# Mutating a minibinder against a DUF1830 domain

The surface covered by this 91-residue minibinder consisted of β-strands and nearby loops on a DUF1830 domain-containing protein from Microcoleaceae. It offered a strand edge for backbone pairing and a patch of hydrophobic side chains bordered by charged ones. All structures and binding changes here were computed, and none was measured.

Target sequence: MNSLVTDSCCQVFCGYANTTSAVQIIRIVNIPNWYFEKVIFPGQRLLFEANLDAELDVYTSRFGQPVLVKQIPVVYLQVEQGSDSISGTSTKVMSN

Starting binder: SPEYKQVSKEKLLELIRRDPEARKIFEELKKAASEGDIREAVRLMKKLKKVLRELAEEESGGRKVRVSLAVYIDGNGSEGYIVDLTLSVVQ

Backbone model:
Amino acid sequence: MNSLVTDSCCQVFCGYANTTSAVQIIRIVNIPNWYFEKVIFPGQRLLFEANLDAELDVYTSRFGQPVLVKQIPVVYLQVEQGSDSISGTSTKVMSN
Amino acid sequence: SPEYKQVSKEKLLELIRRDPEARKIFEELKKAASEGDIREAVRLMKKLKKVLRELAEEESGGRKVRVSLAVYIDGNGSEGYIVDLTLSVVQ
């Protein structure tokens, strides 16, 4: 046994809600060797853990193609304080 | 280095099915998720993560394991629990 994996630390609990009427795909692609992709139907909410450095890419379909509509650092999606709500919103969206 | 990898969802579900404590927490989590009880769901995810980590470390001969969970809230009959397990290999 001669391999080493860095226990890179900081998983945080996050929430994302699809508050639109369109199906969305959310992905995390900026964390090495870790792939995260979930389909979020209108009105669905997802609780998940992510590395603190992760960025959530949100896609919707336009003309049959996925279109990136948001990129949200997961620090803005943390579910802290034992909150009863999940926000799907960051104030820094690409075109809204 | 490929020593850091995710374990399949099927493996995590098998670990849950084999352990009475994990099964109980998982059933409670499904209920909280279906009711939209976010505070309870997070609490149970933390509990389940701890139990799953312990189970996975035993199976890996004591190697460090990272567990990462994802749960849909208010799943409309197509509710899916997506659970990730990352095995940390120690030299």

Each variant was built on the best design so far, called the template. Mutations always refer to the binder.

## Lys46→Val, Arg63→Asn and Leu69→Ser

Predicted binding after these mutations was greatly reduced. Binder Lys46 had packed against target Phe13, Leu69 had grazed target residues 47–49, and Arg63 had no stable contact. The variant could not be placed reliably on the target, so there were no new contacts to explain the loss.

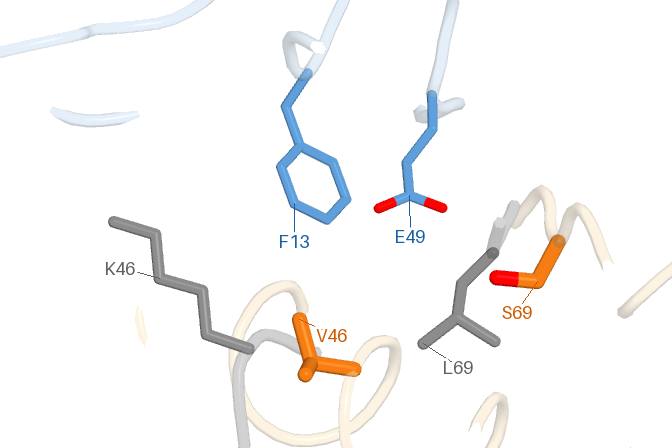
Lys46→Val and Leu69→Ser near target Phe13 and Glu49, with old side chains gray, new ones orange and target residues blue. These views use one predicted model apiece and draw its polar contacts as dashes; only those that persist from model to model count as bonds in the text.

## Ala70→Lys and Tyr72→Trp

Modelled binding was sharply diminished by this pair. On the binder's pairing strand, Ala70 had rested on target Leu46, while Tyr72 had hydrogen-bonded to the backbone of target Val39. Lysine instead reached target Trp34 and Phe36, and tryptophan lost the hydrogen bond and moved toward target Phe36 and Lys38. The pose shifted, perhaps to accommodate the added bulk.

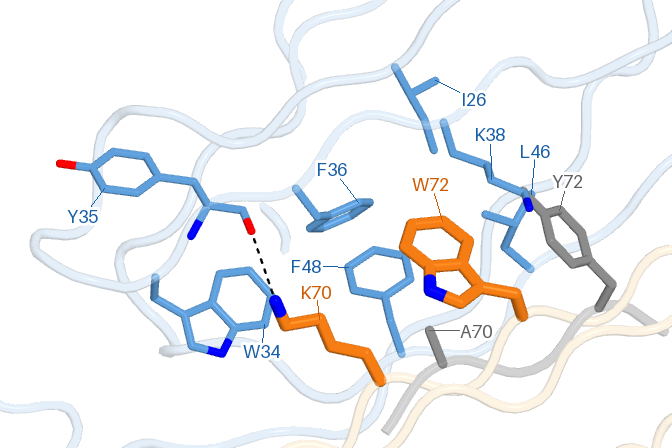
Ala70→Lys and Tyr72→Trp with target Trp34, Phe36, Lys38 and Leu46.

## Arg39→Gln, Arg66→Glu and Ser68→Ala

In the prediction, this variant looked neither better nor worse than the template, which was retained. Position 39 lost a salt bridge to target Asp84 and position 66 left target Gln11, while Ala68 settled against target Trp34. Either the arginine contacts mattered little or the new packing offset their loss.

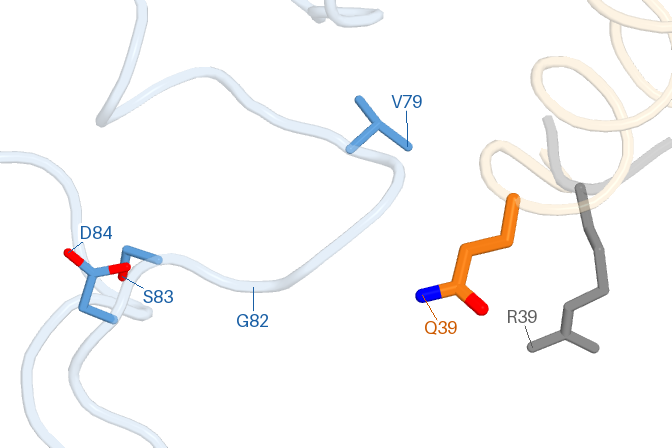
Arg39→Gln near target Gly82, Ser83 and Asp84.

## Tyr72→Phe, Ile73→Asn and Ile82→Ala

These mutations were expected to weaken the complex. Without its hydroxyl, binder residue 72 lost the hydrogen bond to target Val39. Asn73 kept the backbone pairing with target Arg45 but no longer covered target Leu47, a hydrophobic partner that probably suited isoleucine better than an amide. The pose shifted, and binder position 82 had no lasting contact either way.

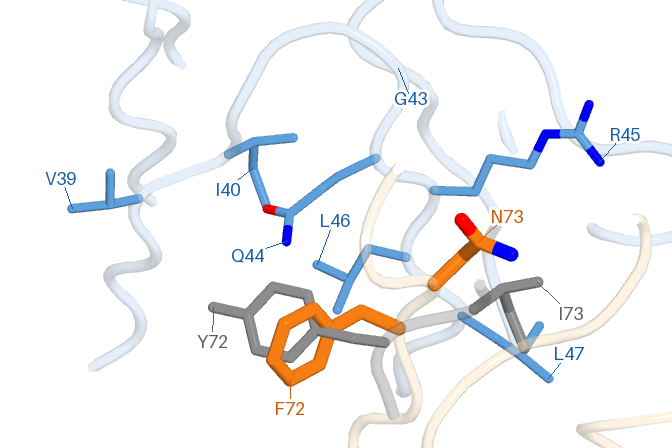
Tyr72→Phe and Ile73→Asn with target Val39, Gln44, Arg45 and Leu47.

## Arg66→Ala, Ile73→Phe and Gln91→Leu

This set yielded a looser predicted binder. Phe73 kept isoleucine's contacts with target Arg45 and Leu47, Ala66 lost target Gln11, and position 91 stayed out of the interface. The ring may have fitted less well than isoleucine, but the contacts did not clearly explain the result.

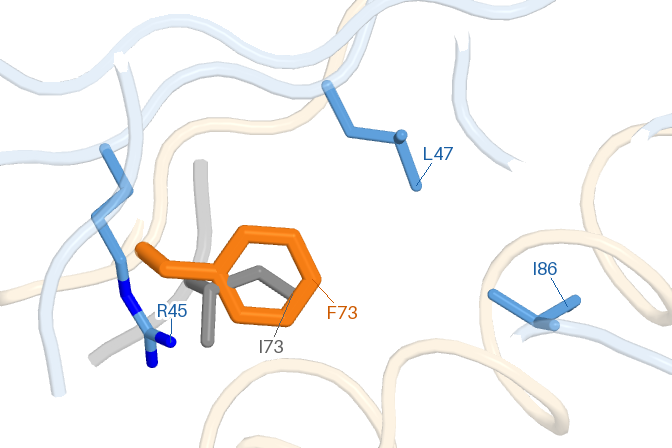
Ile73→Phe beside target Arg45, Leu47 and Ile86.

## Gly75→Asn and Val89→His

With these mutations, the complex was predicted to form more readily, and the variant became the template. Binder Gly75 had made no stable contact, whereas asparagine hydrogen-bonded to target Arg45 and the backbone of target Gly43. Position 89 had no lasting contact before or after, so Asn75 was the likelier contributor, though it was not tested alone.

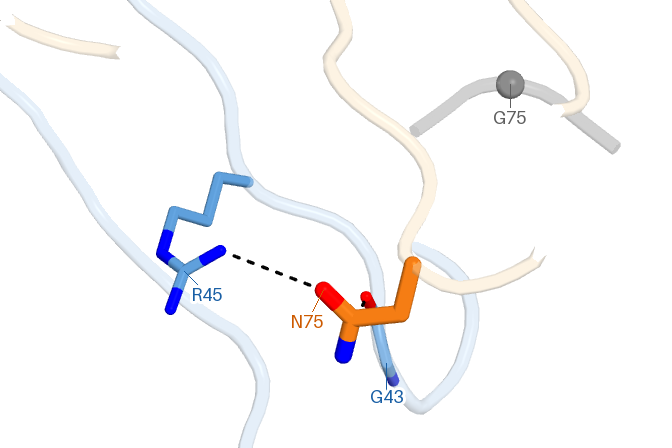
Gly75→Asn with target Gly43 and Arg45, the old binder overlaid on the new pose.

## Ile38→Asp, Arg66→Ala and Tyr72→Leu

Computed binding after these mutations improved, and all three were carried forward. Binder Asp38 kept isoleucine's packing on target Arg45 and Leu47 and added a salt bridge to that arginine. Leu72 still covered target Gln44 and Leu46 but gave up target Val39 and Ile40, while Ala66 lost a salt bridge to target Asp7.

In the shifted pose, the backbone of binder Ala33 bonded to target Arg45, and binder Leu69 paired with the backbone of target Glu49. The matched charge and longer pairing plausibly outweighed the losses.

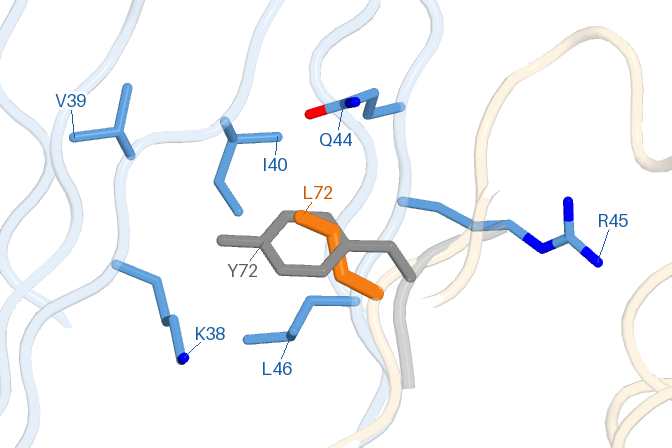
Tyr72→Leu among target Val39, Ile40, Gln44 and Leu46.

## Ala33→Asp, Leu69→Arg and Leu87→Phe

Predicted binding was greatly diminished by this combination. Binder Asp33 gained a salt bridge to target Arg45, but Arg69 left target Glu49 for target Trp34, Tyr35 and Phe36. Position 87 made no stable contact. Binder Ala70 and Leu72 now paired with target Glu49 and Leu47, suggesting that the strand had slipped by one residue into a poorer register.

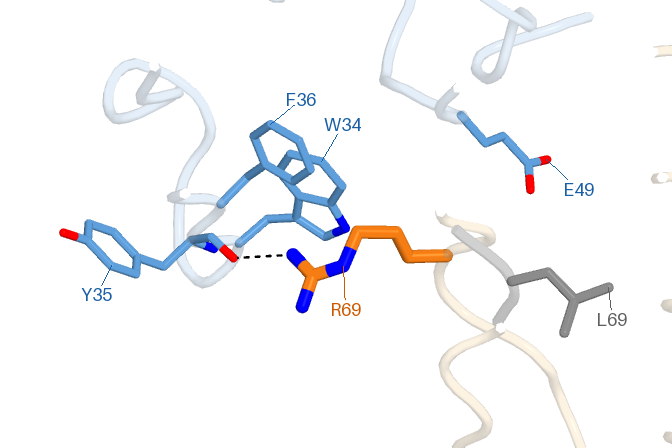
Leu69→Arg with target Trp34, Tyr35, Phe36 and Glu49, the old binder overlaid on the new pose.

## Lys46→Arg, Ile82→Thr and Asp84→Glu

This variant looked like a better binder in the model and became the template. Binder Arg46 kept lysine's packing on target Phe13 and also reached target Gln81 with a hydrogen bond. Arginine's aliphatic stem and polar tip seemed well matched to those two neighbours.

Binder Glu84 lost aspartate's salt bridge to target Lys38, which now bonded to the backbone of binder Leu87. Thr82 stayed off the interface. The gain could not be assigned to any one mutation.

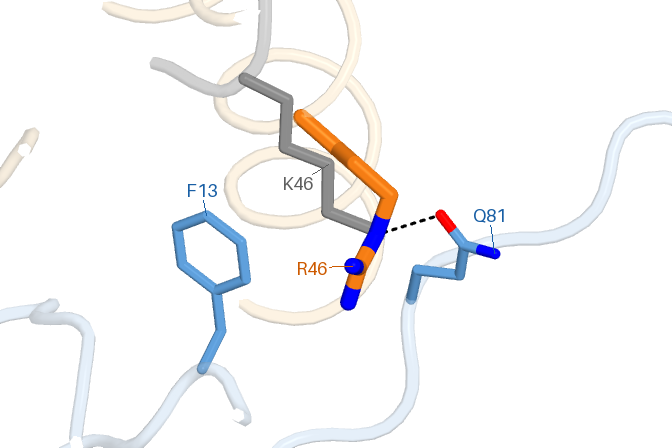
Lys46→Arg with target Phe13 and Gln81.

## Arg46→Val and Leu69→Val

This pair was expected to weaken the complex. Binder Val46 still touched target Phe13 and Gln81, but its side chain could not hydrogen-bond. Val69 lost the backbone bond to target Glu49, and binder Leu87 and Ser88 lost hydrogen bonds too. Hydrophobic contact alone apparently did not replace these polar links.

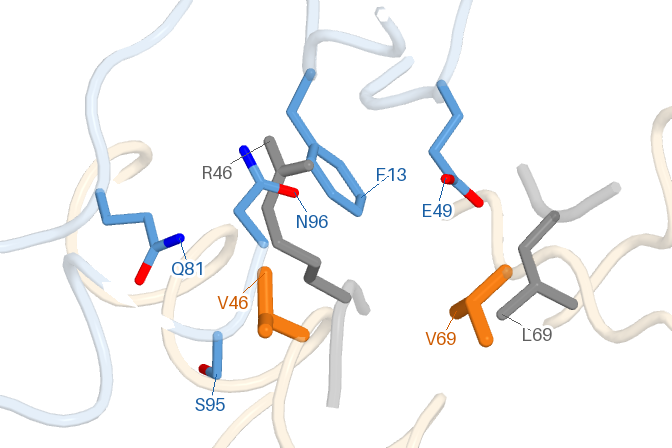
Arg46→Val and Leu69→Val near target Phe13, Glu49 and Gln81.

## Val67→Glu, Leu69→Gln and Asp74→Glu

These mutations yielded a much looser modelled binder. Gln69 lost the backbone bond to target Glu49, and Glu67 lost valine's faint contact with it. Glu74, only one methylene longer than aspartate, no longer held target Gln44. The pose shifted and binder Val71 came unpaired from target Leu47, which suggested damage to the central strand pairing.

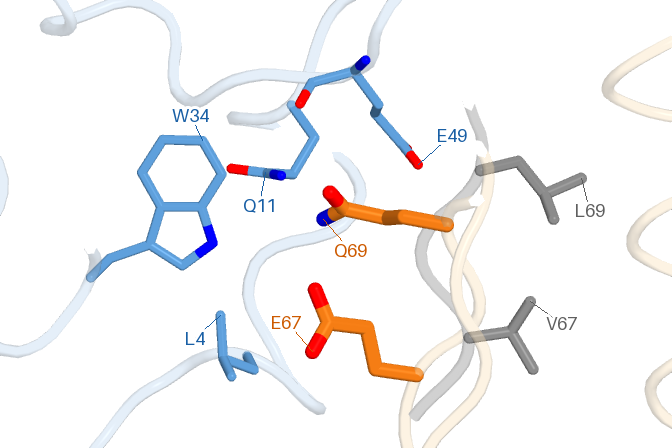
Val67→Glu and Leu69→Gln near target Gln11, Trp34 and Glu49.

## Ala33→Arg, Glu40→Asn and Val67→Leu

With this set, the complex was predicted to form far less readily. Binder Arg33 kept its backbone bond to target Arg45 and added packing on target Leu47, but it placed two positive charges close together. The pose shifted, and binder Asp74, Leu87 and Ser88 lost hydrogen bonds. Positions 40 and 67 had only brushed the target, making repulsion a plausible cause.

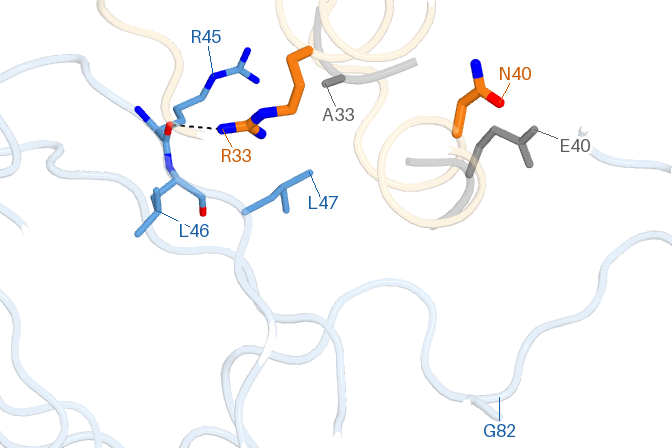
Ala33→Arg and Glu40→Asn with target Arg45, Leu47 and Gly82.

## Val42→Ile, Met45→Ile and Arg46→Lys

This variant looked about equal to the template in predicted binding and was not adopted. Both isoleucines maintained packing on target Phe13, with Ile42 also on target Val79 and Ile45 on target Leu47. Binder Lys46 lost the hydrogen bond to target Gln81, so that bond appeared dispensable, at least alongside these hydrophobic swaps.

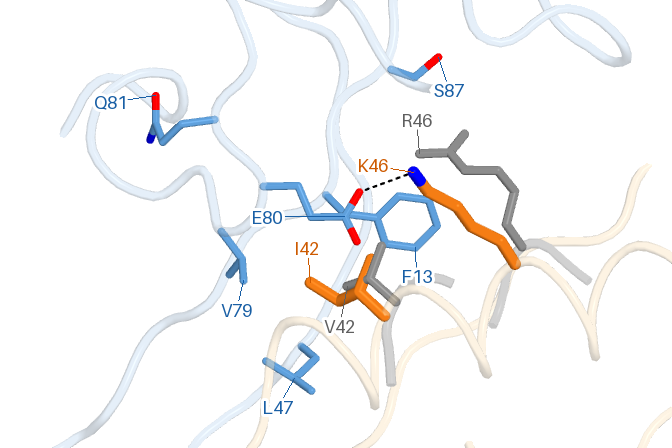
Val42→Ile and Arg46→Lys with target Phe13, Val79 and Gln81.

## Arg43→Lys, Ala70→Leu and Asp74→Phe

Computed binding after these mutations fell steeply. Binder Ala70 had sat against target Phe48, whereas leucine met target Phe36 and Leu46 in a shifted pose. Phe74 touched target Gln44 without aspartate's hydrogen bond, and Lys43 lost target Gly82. As with lysine earlier, a larger residue at position 70 may have displaced the strand.

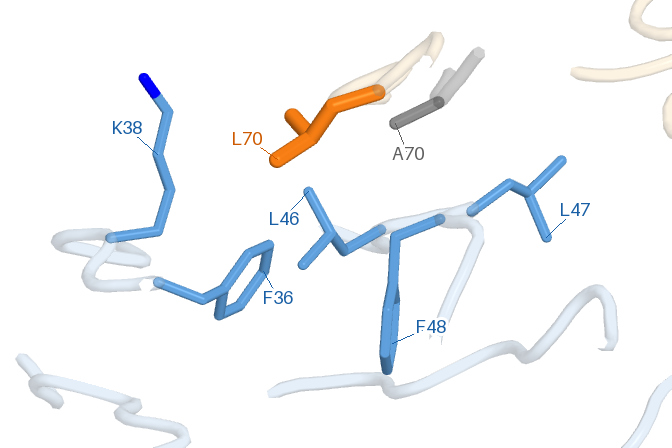
Ala70→Leu among target Phe36, Leu46 and Phe48.

## Lys49→Ile and Ser68→Gly

Modelled binding was diminished by this pair. Binder Lys49 had formed a salt bridge with target Glu49, which isoleucine exchanged for packing on target Phe13. Gly68 lost a marginal contact, and neighbouring Leu69 lost its backbone bond to target Glu49. The missing charge or a more flexible loop could have been responsible.

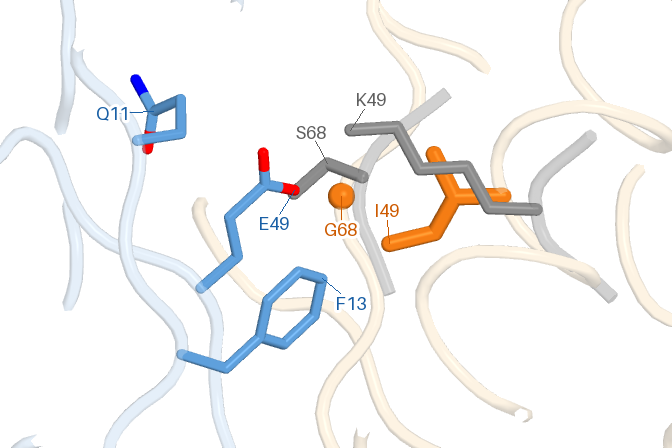
Lys49→Ile and Ser68→Gly near target Gln11, Phe13 and Glu49.

## Lys49→Val, Lys64→Trp and Val90→Met

This variant looked like a worse binder than the template in the prediction. Val49 lost the salt bridge to target Glu49, Met90 lost the backbone pairing with target Tyr35, and position 64 remained out of contact. A second decline without binder Lys49 supported a role for its charge, though neither variant isolated it.

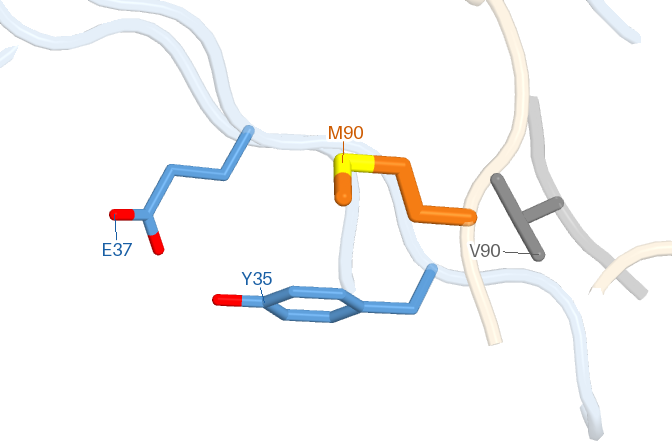
Val90→Met beside target Tyr35 and Glu37.

## Asp38→Glu, Glu40→Gln and Met45→Arg

These mutations yielded a far looser predicted binder. Binder Glu38 retained the salt bridge to target Arg45, and Gln40 lost only a glancing contact. The arginine replacing Met45 stayed on target Phe13 and bridged to target Glu49, but left target Leu47 as the pose shifted. The new salt bridge apparently could not make up for disturbed hydrophobic packing and lost backbone bonds at binder Ala33 and Arg39.

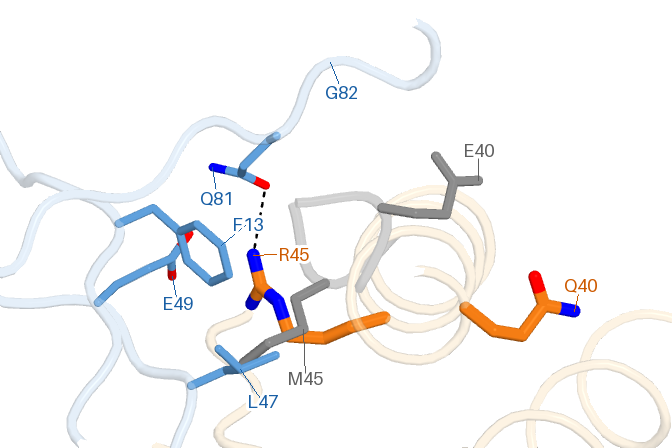
Met45→Arg and Glu40→Gln with target Phe13, Leu47, Glu49 and Gly82.

## The final design and the target's preferences

The best design was the template established by Lys46→Arg, Ile82→Thr and Asp84→Glu. It also carried Gly75→Asn, Val89→His, Ile38→Asp, Arg66→Ala and Tyr72→Leu. Its predicted binding was far better than the starting binder's, and its interface was modelled with confidence.

Final binder: SPEYKQVSKEKLLELIRRDPEARKIFEELKKAASEGDDREAVRLMRKLKKVLRELAEEESGGRKVAVSLAVLIDNNGSEGYTVELTLSHVQ

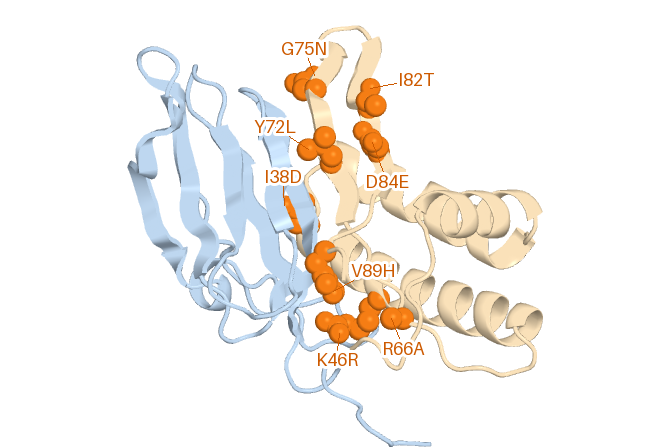
The final complex, with the target pale blue, the binder pale orange and side chains that differ from the start as orange spheres.

The predictions favored a binder strand paired in register, with Val71 and Ile73 bonded to the backbones of target Leu47 and Arg45. Along that stretch of binder, they favored leucine at 69, a small residue at 70, a hydrophobic residue such as leucine at 72, isoleucine at 73 and aspartate at 74 facing target Gln44. Binder Asn75 arrived with an improvement, although its contacts did not persist in the final interface. The binder's tail, residues 87–90, added hydrogen bonds to target Tyr35, Lys38 and Glu49.

On the binder's helix, the predictions favored hydrophobic residues at 42 and 45 over the patch around target Phe13, with arginine or lysine at 46. Complementary charges flanked that patch: binder Asp38 met target Arg45, and binder Lys49 met target Glu49.

The predictions disfavored replacing binder Leu69, enlarging Ala70, removing the charge at 49, and placing arginine at 33 or 45. Because every variant combined mutations, these position-by-position preferences remained inferences.